The target was a TonB C-terminal domain-containing protein from Spirosoma pollinicola.

Target sequence: MNPFGTYLRQNMKYPQAARQAQKEGKVFVNFIVNERGGIEEARVLKSLDSELDAEAVRLVQRMPAWTPGKVNGSVVACRYNLPIPFDL

Starting nanobody (VHH), numbered sequentially along the chain: QVQLQESGGGLVQAGGSLRLSCAVSGSLSDLNVMDWYRQAPGKQRELVASLIDGTLTDYADSVKGRFTITRDNAKNTVYLQMNSLKPEDTAVYYCHALNYDRLFSTDDANYWGQGTQVTVSS

Here is the predicted structure of the unmutated complex.
Amino acid sequence: MNPFGTYLRQNMKYPQAARQAQKEGKVFVNFIVNERGGIEEARVLKSLDSELDAEAVRLVQRMPAWTPGKVNGSVVACRYNLPIPFDL
Amino acid sequence: QVQLQESGGGLVQAGGSLRLSCAVSGSLSDLNVMDWYRQAPGKQRELVASLIDGTLTDYADSVKGRFTITRDNAKNTVYLQMNSLKPEDTAVYYCHALNYDRLFSTDDANYWGQGTQVTVSS
Repeated sequence: MNPFGTYLRQNMKYPQAARQAQKEGKVFVNFIVNERGGIEEARVLKSLDSELDAEAVRLVQRMPAWTPGKVNGSVVACRYNLPIPFDL
Repeated sequence: QVQLQESGGGLVQAGGSLRLSCAVSGSLSDLNVMDWYRQAPGKQRELVASLIDGTLTDYADSVKGRFTITRDNAKNTVYLQMNSLKPEDTAVYYCHALNYDRLFSTDDANYWGQGTQVTVSS
């Protein structure tokens, strides 16, 4: 099992109203990984559902530190796009 | 391991076009997000275009309507078509890829190319 899938399975709190309405899909989250690998400025690229959007942002904000990006050997802060899948 | 190599940069007059290529060693299907970034002298690296899960595209506001990201699985290559170029587009352009399967492992999930220079003269 890949570690990202394990993270989602162990940490996702599927919103109850979304589960009852059988809402599924991917929420695309844009965020910064700073020079220490921490997550900053997480936001939704395109709204799918307000509760799923909020859960996706929460999941991104709680991720373990990323390996920071490097350009020509120098550590840099970078902005990333990451899909968060919600499947029932 | 996956390696990314950019090509297609160069000098172009304002209003012109260029197409950047990012050749991928390894399987393109293992890469979940393919991106183009750029970095101008003295500026932070900027995400300009994303192709997410092979279907969703997203662009920085500064390039919307002018740049298009695509991929060709048969050639194992990702492209950035840049039209209506402006001097402000002058930067080193970097190809980037993300493999979800490697997030939070001991291996780096991010792959970066070495960059290709684009210079737009007025």

All structures and binding effects described here came from computer modelling, and none was measured.

With p.Asp53Tyr in CDR2, the first design was expected to bind less tightly than the starting nanobody. The binder's Asp53 had formed a salt bridge with Lys26, on a strand of the target. The variant could not be placed reliably, so its contacts were unknown, but a neutral aromatic ring cannot supply that charge pairing. The aspartate stayed.

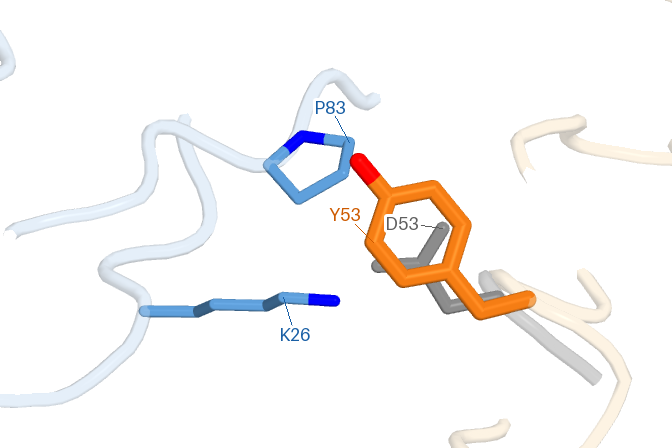
Close-up of p.Asp53Tyr laid onto the earlier design's pose, with the old side chain in gray, the new one in orange and target Lys26 and Pro83 in blue. Only one of the repeated predictions is pictured each time, with dashes for its possible hydrogen bonds; the text follows the consensus of the predictions, so the two can differ.

Once p.Ser50Glu was made in CDR2, the starting nanobody remained the better predicted binder. Ser50 had hydrogen-bonded to target Asn81, and glutamate kept such a bond while also packing against that residue. The contacts alone did not explain the loss, though a longer, charged side chain may have been costly to accommodate there.

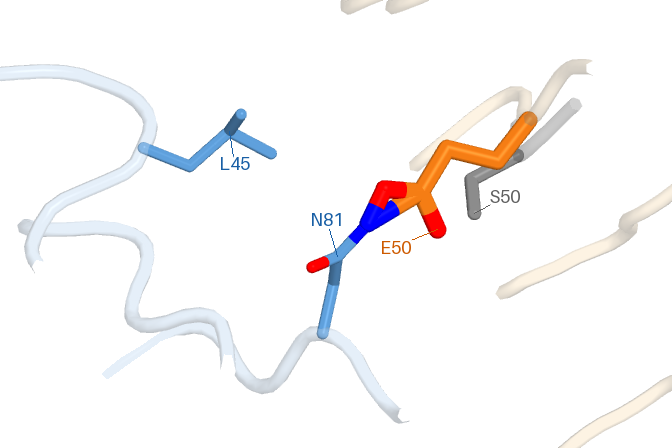
Close-up of p.Ser50Glu with target Leu45 and Asn81.

In the computational screen, p.Leu103Phe in CDR3 was predicted to weaken binding. The binder's Leu103 had rested against two aromatic target residues, Phe4 and Trp66. No dependable pose emerged with phenylalanine. Both side chains are hydrophobic, so the larger, rigid ring may simply have suited the space less well. Leucine was retained.

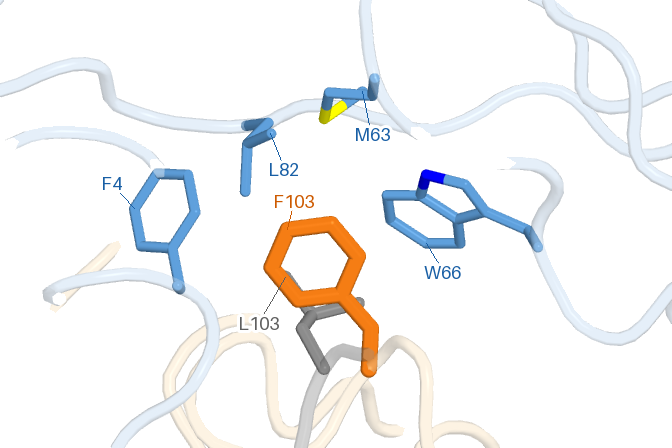
Close-up of p.Leu103Phe with target Phe4, Met63, Trp66 and Leu82.

The pair p.Leu56Met in CDR2 and p.Phe104Leu in CDR3 amounted to a roughly neutral change in predicted binding. Leu56 had touched target Phe28, and methionine reached Leu45 and Lys46 as well. At position 104, leucine kept phenylalanine's contacts with target Phe4, Tyr7, Met63 and Pro64 but lost Pro3. The binder's Leu98 and Trp112 also picked up contacts. Both substitutions might have been harmless, or a gain might have offset a loss, and neither was carried forward.

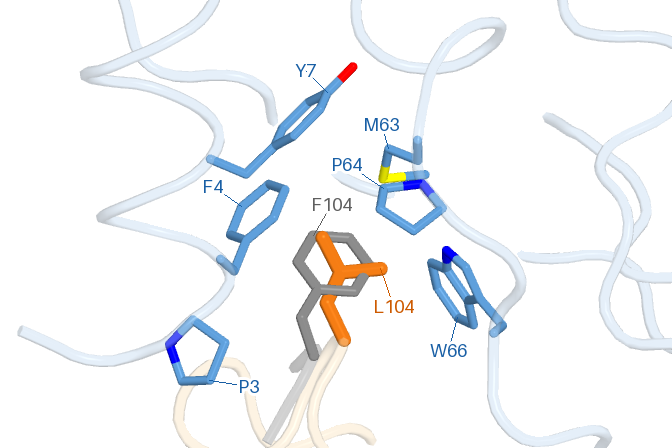
Close-up of p.Phe104Leu with target Pro3, Phe4, Tyr7, Met63, Pro64 and Trp66.

The design combining p.Ile52Lys in CDR2 with p.Asp101Glu in CDR3 showed greatly reduced predicted binding. Ile52 had packed against target Phe28, Asn81 and Pro83, while Asp101 had hydrogen-bonded to and leaned on target Asn2. The new complex was too uncertain to interpret. A charge on a largely nonpolar patch could have hurt, as could lengthening the acid, and the two effects could not be separated.

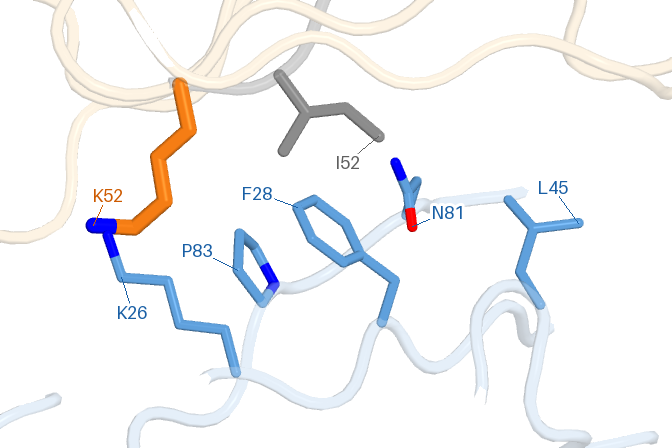
Close-up of p.Ile52Lys with target Lys26, Phe28, Leu45, Asn81 and Pro83.

With p.Ile52Val, the binder was expected to bind more tightly. Valine, one carbon smaller, kept the packing on target Phe28 and Pro83 and gave up the contact with Asn81. Elsewhere, the binder's Phe104 stopped touching target Pro3. Fewer contacts did not obviously account for a gain, but a compact branched side chain may have covered the nonpolar patch without crowding the polar asparagine. This became the best design so far.

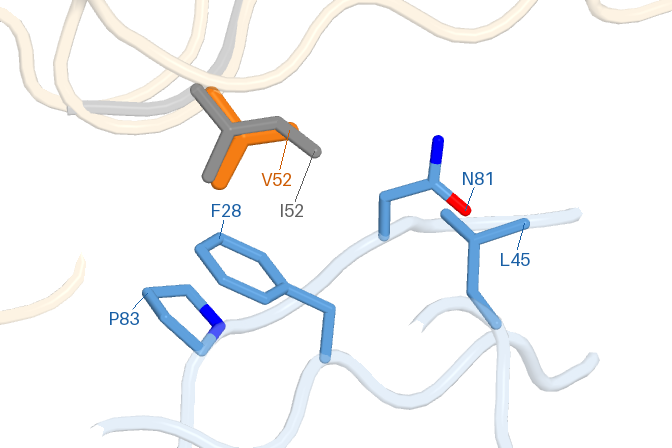
Close-up of p.Ile52Val with target Phe28, Leu45, Asn81 and Pro83.

When p.His96Val and p.Ser105Asp were added in CDR3, the best design so far was still the better predicted binder. His96 had packed against target Tyr80, whereas valine made no lasting contact. Position 105 stayed marginal, grazing target Pro3 as serine and Thr67 as aspartate. New contacts elsewhere, including a hydrogen bond from the binder's Asp58 to target Asn81, did not compensate. Losing the histidine ring was a plausible cause, though it was not tested alone.

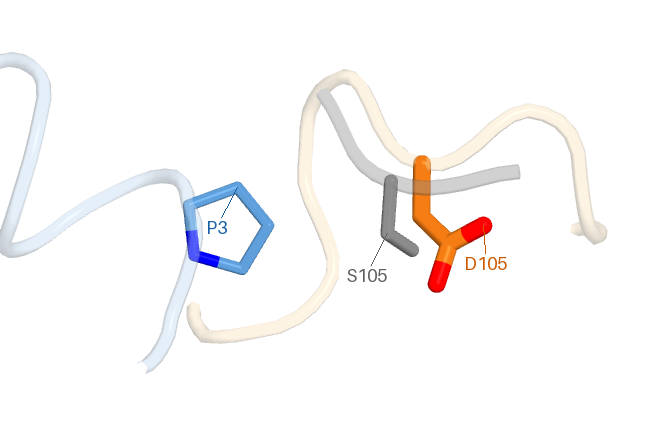
Close-up of p.Ser105Asp with target Pro3.

In the screen, p.Asp53Gly was predicted to weaken binding severely. In the best design so far, Asp53 paired with target Lys26 and also packed on Pro83. Glycine held on to neither, and the binder's Asp101 lost its packing on target Asn2. Since both a large and a minimal neutral replacement had fared worse, the salt bridge was probably what made aspartate valuable here.

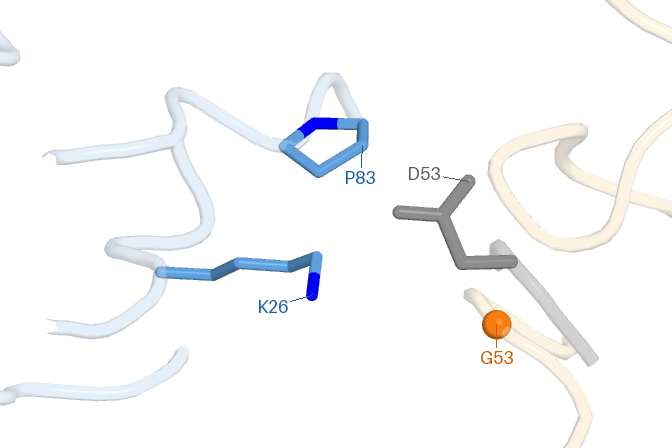
Close-up of p.Asp53Gly with target Lys26 and Pro83.

The substitution p.Asp101Ala came out as a major downgrade to predicted binding. The binder's Asp101 had sat against target Asn2, just ahead of a helix, while alanine only brushed Asn2 and Pro3. A short acidic side chain can accept hydrogen bonds from an asparagine or from exposed backbone amides at the start of a helix. A methyl group can do neither, which may explain the size of the loss.

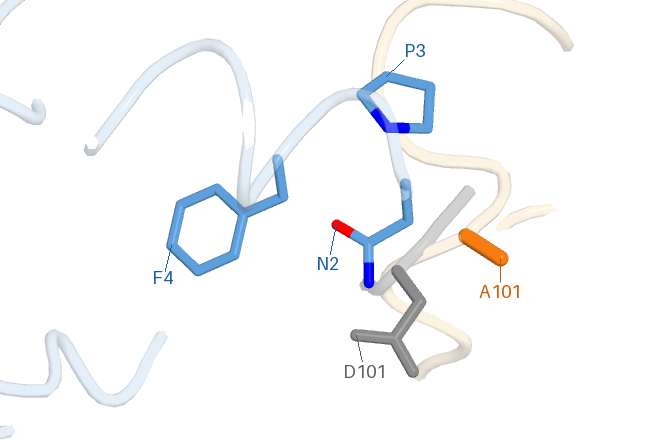
Close-up of p.Asp101Ala with target Asn2, Pro3 and Phe4.

The design carrying p.Leu103Asp and p.Phe104Leu showed much poorer modelled binding. Leu103 had nestled among target Phe4, Trp66 and Leu82, but aspartate left them and touched only Pro3. Phe104 had covered target Phe4, Tyr7, Met63, Pro64 and Trp66, of which leucine kept just Phe4 and Trp66. New hydrogen bonds, including ones from the backbone of binder Ser105 and Thr106 to target Thr67, did not rescue it. Because p.Phe104Leu had appeared in a neutral pair earlier, the charge at 103 was the likelier culprit, although that remained an inference.

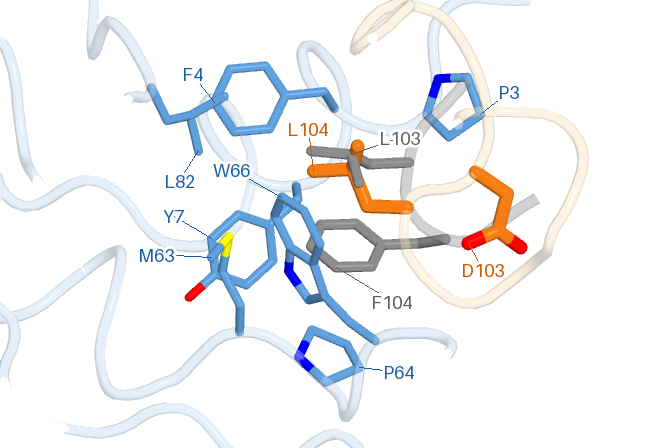
Close-up of p.Leu103Asp and p.Phe104Leu with target Pro3, Phe4, Tyr7, Met63, Pro64, Trp66 and Leu82.

With p.Ser50Arg and p.Phe104Trp, the binder was expected to bind far less tightly. The substitutions enlarged both the serine that bonded to target Asn81 and the ring that lay across the hydrophobic patch around target Phe4, Tyr7 and Trp66. Modelling gave no trustworthy arrangement of the two proteins. Crowding at either site was possible, as was a penalty for arginine's charge.

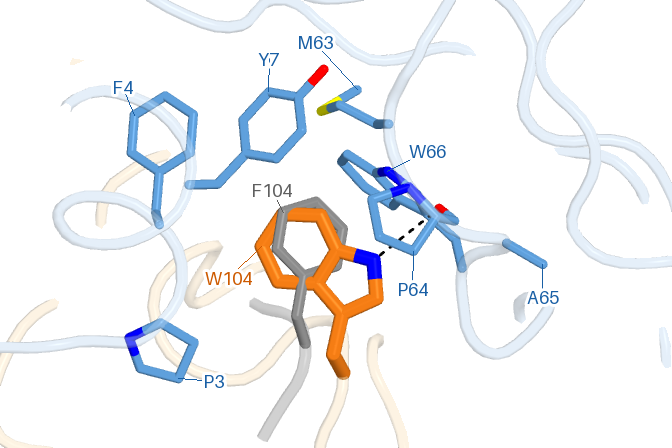
Close-up of p.Phe104Trp with target Pro3, Phe4, Tyr7, Met63, Pro64, Ala65 and Trp66.

Once p.Leu56Phe was made, the best design so far was outperformed in predicted binding. By this stage the binder's Leu56 touched target Phe28, Leu45 and Lys46, and phenylalanine kept the same partners. Its broader face probably fitted better against an aromatic ring, a leucine and the hydrocarbon stem of a lysine. Although the binder's Leu98 lost contact with target Trp66, Phe56 was carried forward alongside Val52.

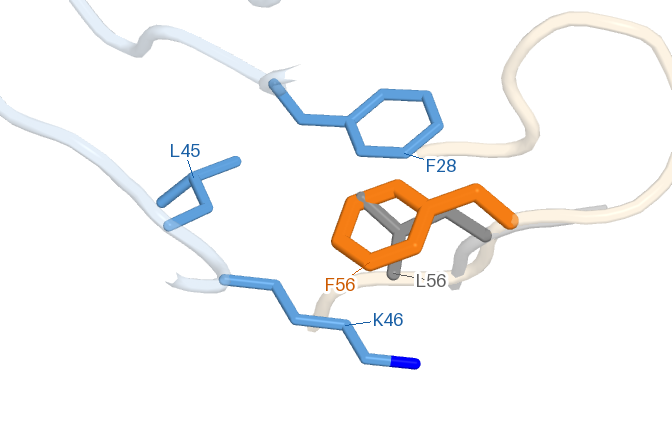
Close-up of p.Leu56Phe with target Phe28, Leu45 and Lys46.

In the screen, p.Phe56Glu was predicted to weaken binding sharply. Glutamate still touched target Phe28 and Lys46 and even formed a salt bridge with the lysine, but it lost Leu45. The binder's Leu98 regained target Trp66. The new ion pair apparently could not repay the loss of hydrophobic cover, so a nearby positive charge was not reason enough to put an acid here. Phe56 stayed.

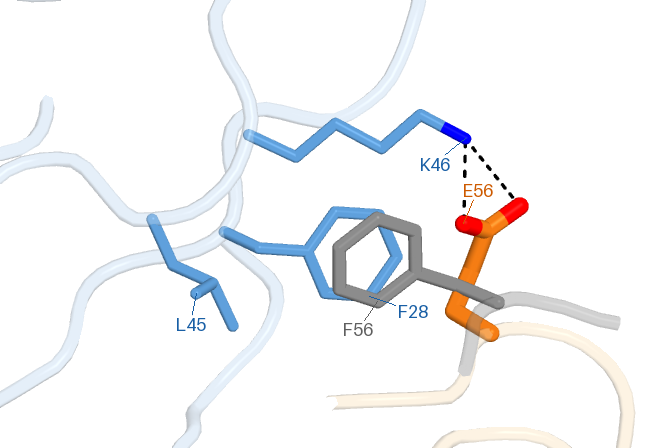
Close-up of p.Phe56Glu with target Phe28, Leu45 and Lys46.

The substitution p.Ser50Gly proved a downgrade to predicted binding. Serine's hydrogen bond to target Asn81 disappeared, and glycine made no steady contact in its place. Among other shifts, the binder's Asp101 lost its hydrogen bond to target Asn2 and gained a backbone one with Phe4. Taken with the glutamate result, this suggested that position 50 needed a hydrogen-bonding group on a small, neutral side chain.

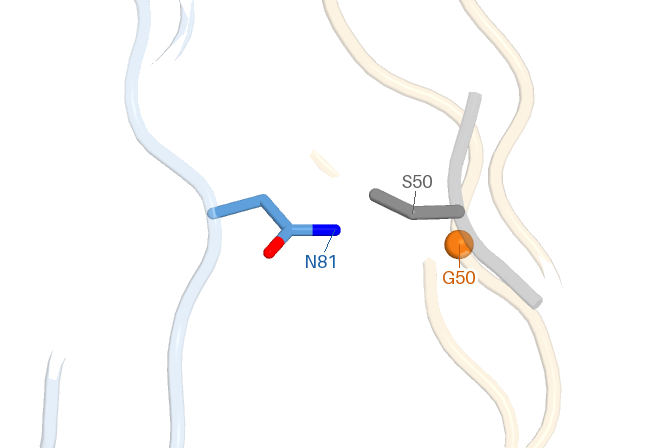
Close-up of p.Ser50Gly with target Asn81.

The design with p.Ala109Tyr and p.Asn110Gln in CDR3 showed improved predicted binding. Ala109 had made no stable contact, and Asn110 had only skimmed target Trp66 and Tyr80. Now Tyr109 and Gln110 both hydrogen-bonded to the backbone of Thr67 in a target loop, and Gln110 also bonded to and packed on Tyr80. The binder's Asp101 added a backbone hydrogen bond with target Phe4, and its Trp112 reached Val71. The longer side chains seemed to bridge a gap, though their separate contributions were unknown. Both joined the best design so far.

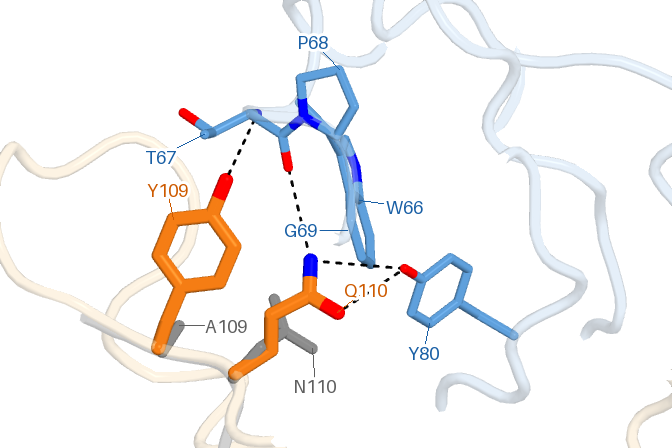
Close-up of p.Ala109Tyr and p.Asn110Gln with target Trp66, Thr67, Pro68, Gly69 and Tyr80.

With p.Ser50Gln and p.Asp101Val, the binder was expected to bind much less tightly. Glutamine kept a hydrogen bond to target Asn81 and added packing, as glutamate had. Valine preserved the packing on target Asn2 and the backbone bond with Phe4, but lost the hydrogen bond to Asn2. The binder's Leu47 also let go of target Arg79, and its Gln110 stopped packing on Tyr80. Each substitution echoed an earlier loss, so either or both could have been responsible.

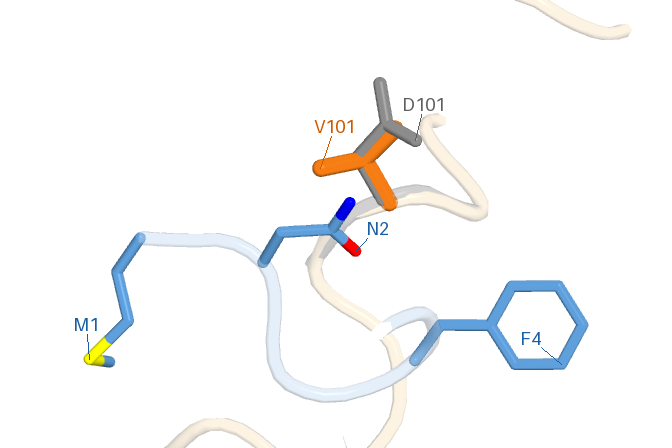
Close-up of p.Asp101Val with target Met1, Asn2 and Phe4.

The best design overall carried p.Ile52Val, p.Leu56Phe, p.Ala109Tyr and p.Asn110Gln. It was predicted to bind far better than the starting nanobody, with a confidently modelled interface.

Final sequence: QVQLQESGGGLVQAGGSLRLSCAVSGSLSDLNVMDWYRQAPGKQRELVASLVDGTFTDYADSVKGRFTITRDNAKNTVYLQMNSLKPEDTAVYYCHALNYDRLFSTDDYQYWGQGTQVTVSS

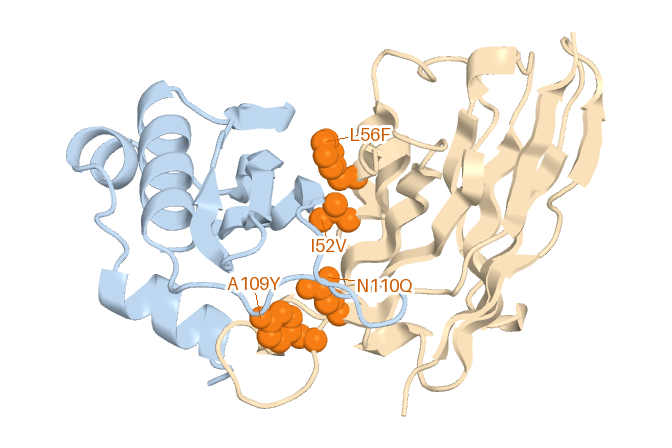
The whole final complex, with the target in pale blue, the binder in pale orange and the side chains that differ from the start as orange spheres.

On the target's strands, the predictions favored a closely fitted CDR2. That meant serine at binder position 50 for target Asn81, a compact valine at 52 for Phe28 and Pro83, aspartate at 53 for Lys26, and an aromatic ring at 56 over Phe28, Leu45 and Lys46.

In CDR3, they favored aspartate at 101 beside target Asn2, with Leu103 and Phe104 covering the hydrophobic surface around target Phe4, Tyr7, Met63 and Trp66, although the case for phenylalanine over leucine at 104 was less clear. Tyr109 and Gln110 were favored as a pair reaching target Thr67 and Tyr80, and the evidence for His96 was only suggestive. The binder's Leu98 and Tyr100, and framework residues such as Tyr37, Arg45 and Trp112, also made contacts but were never varied.

The predictions argued against removing the aspartate at 53 or 101, lengthening or removing the side chain at 50, enlarging Leu103, and putting charges on the hydrophobic patches, even where a new salt bridge could form.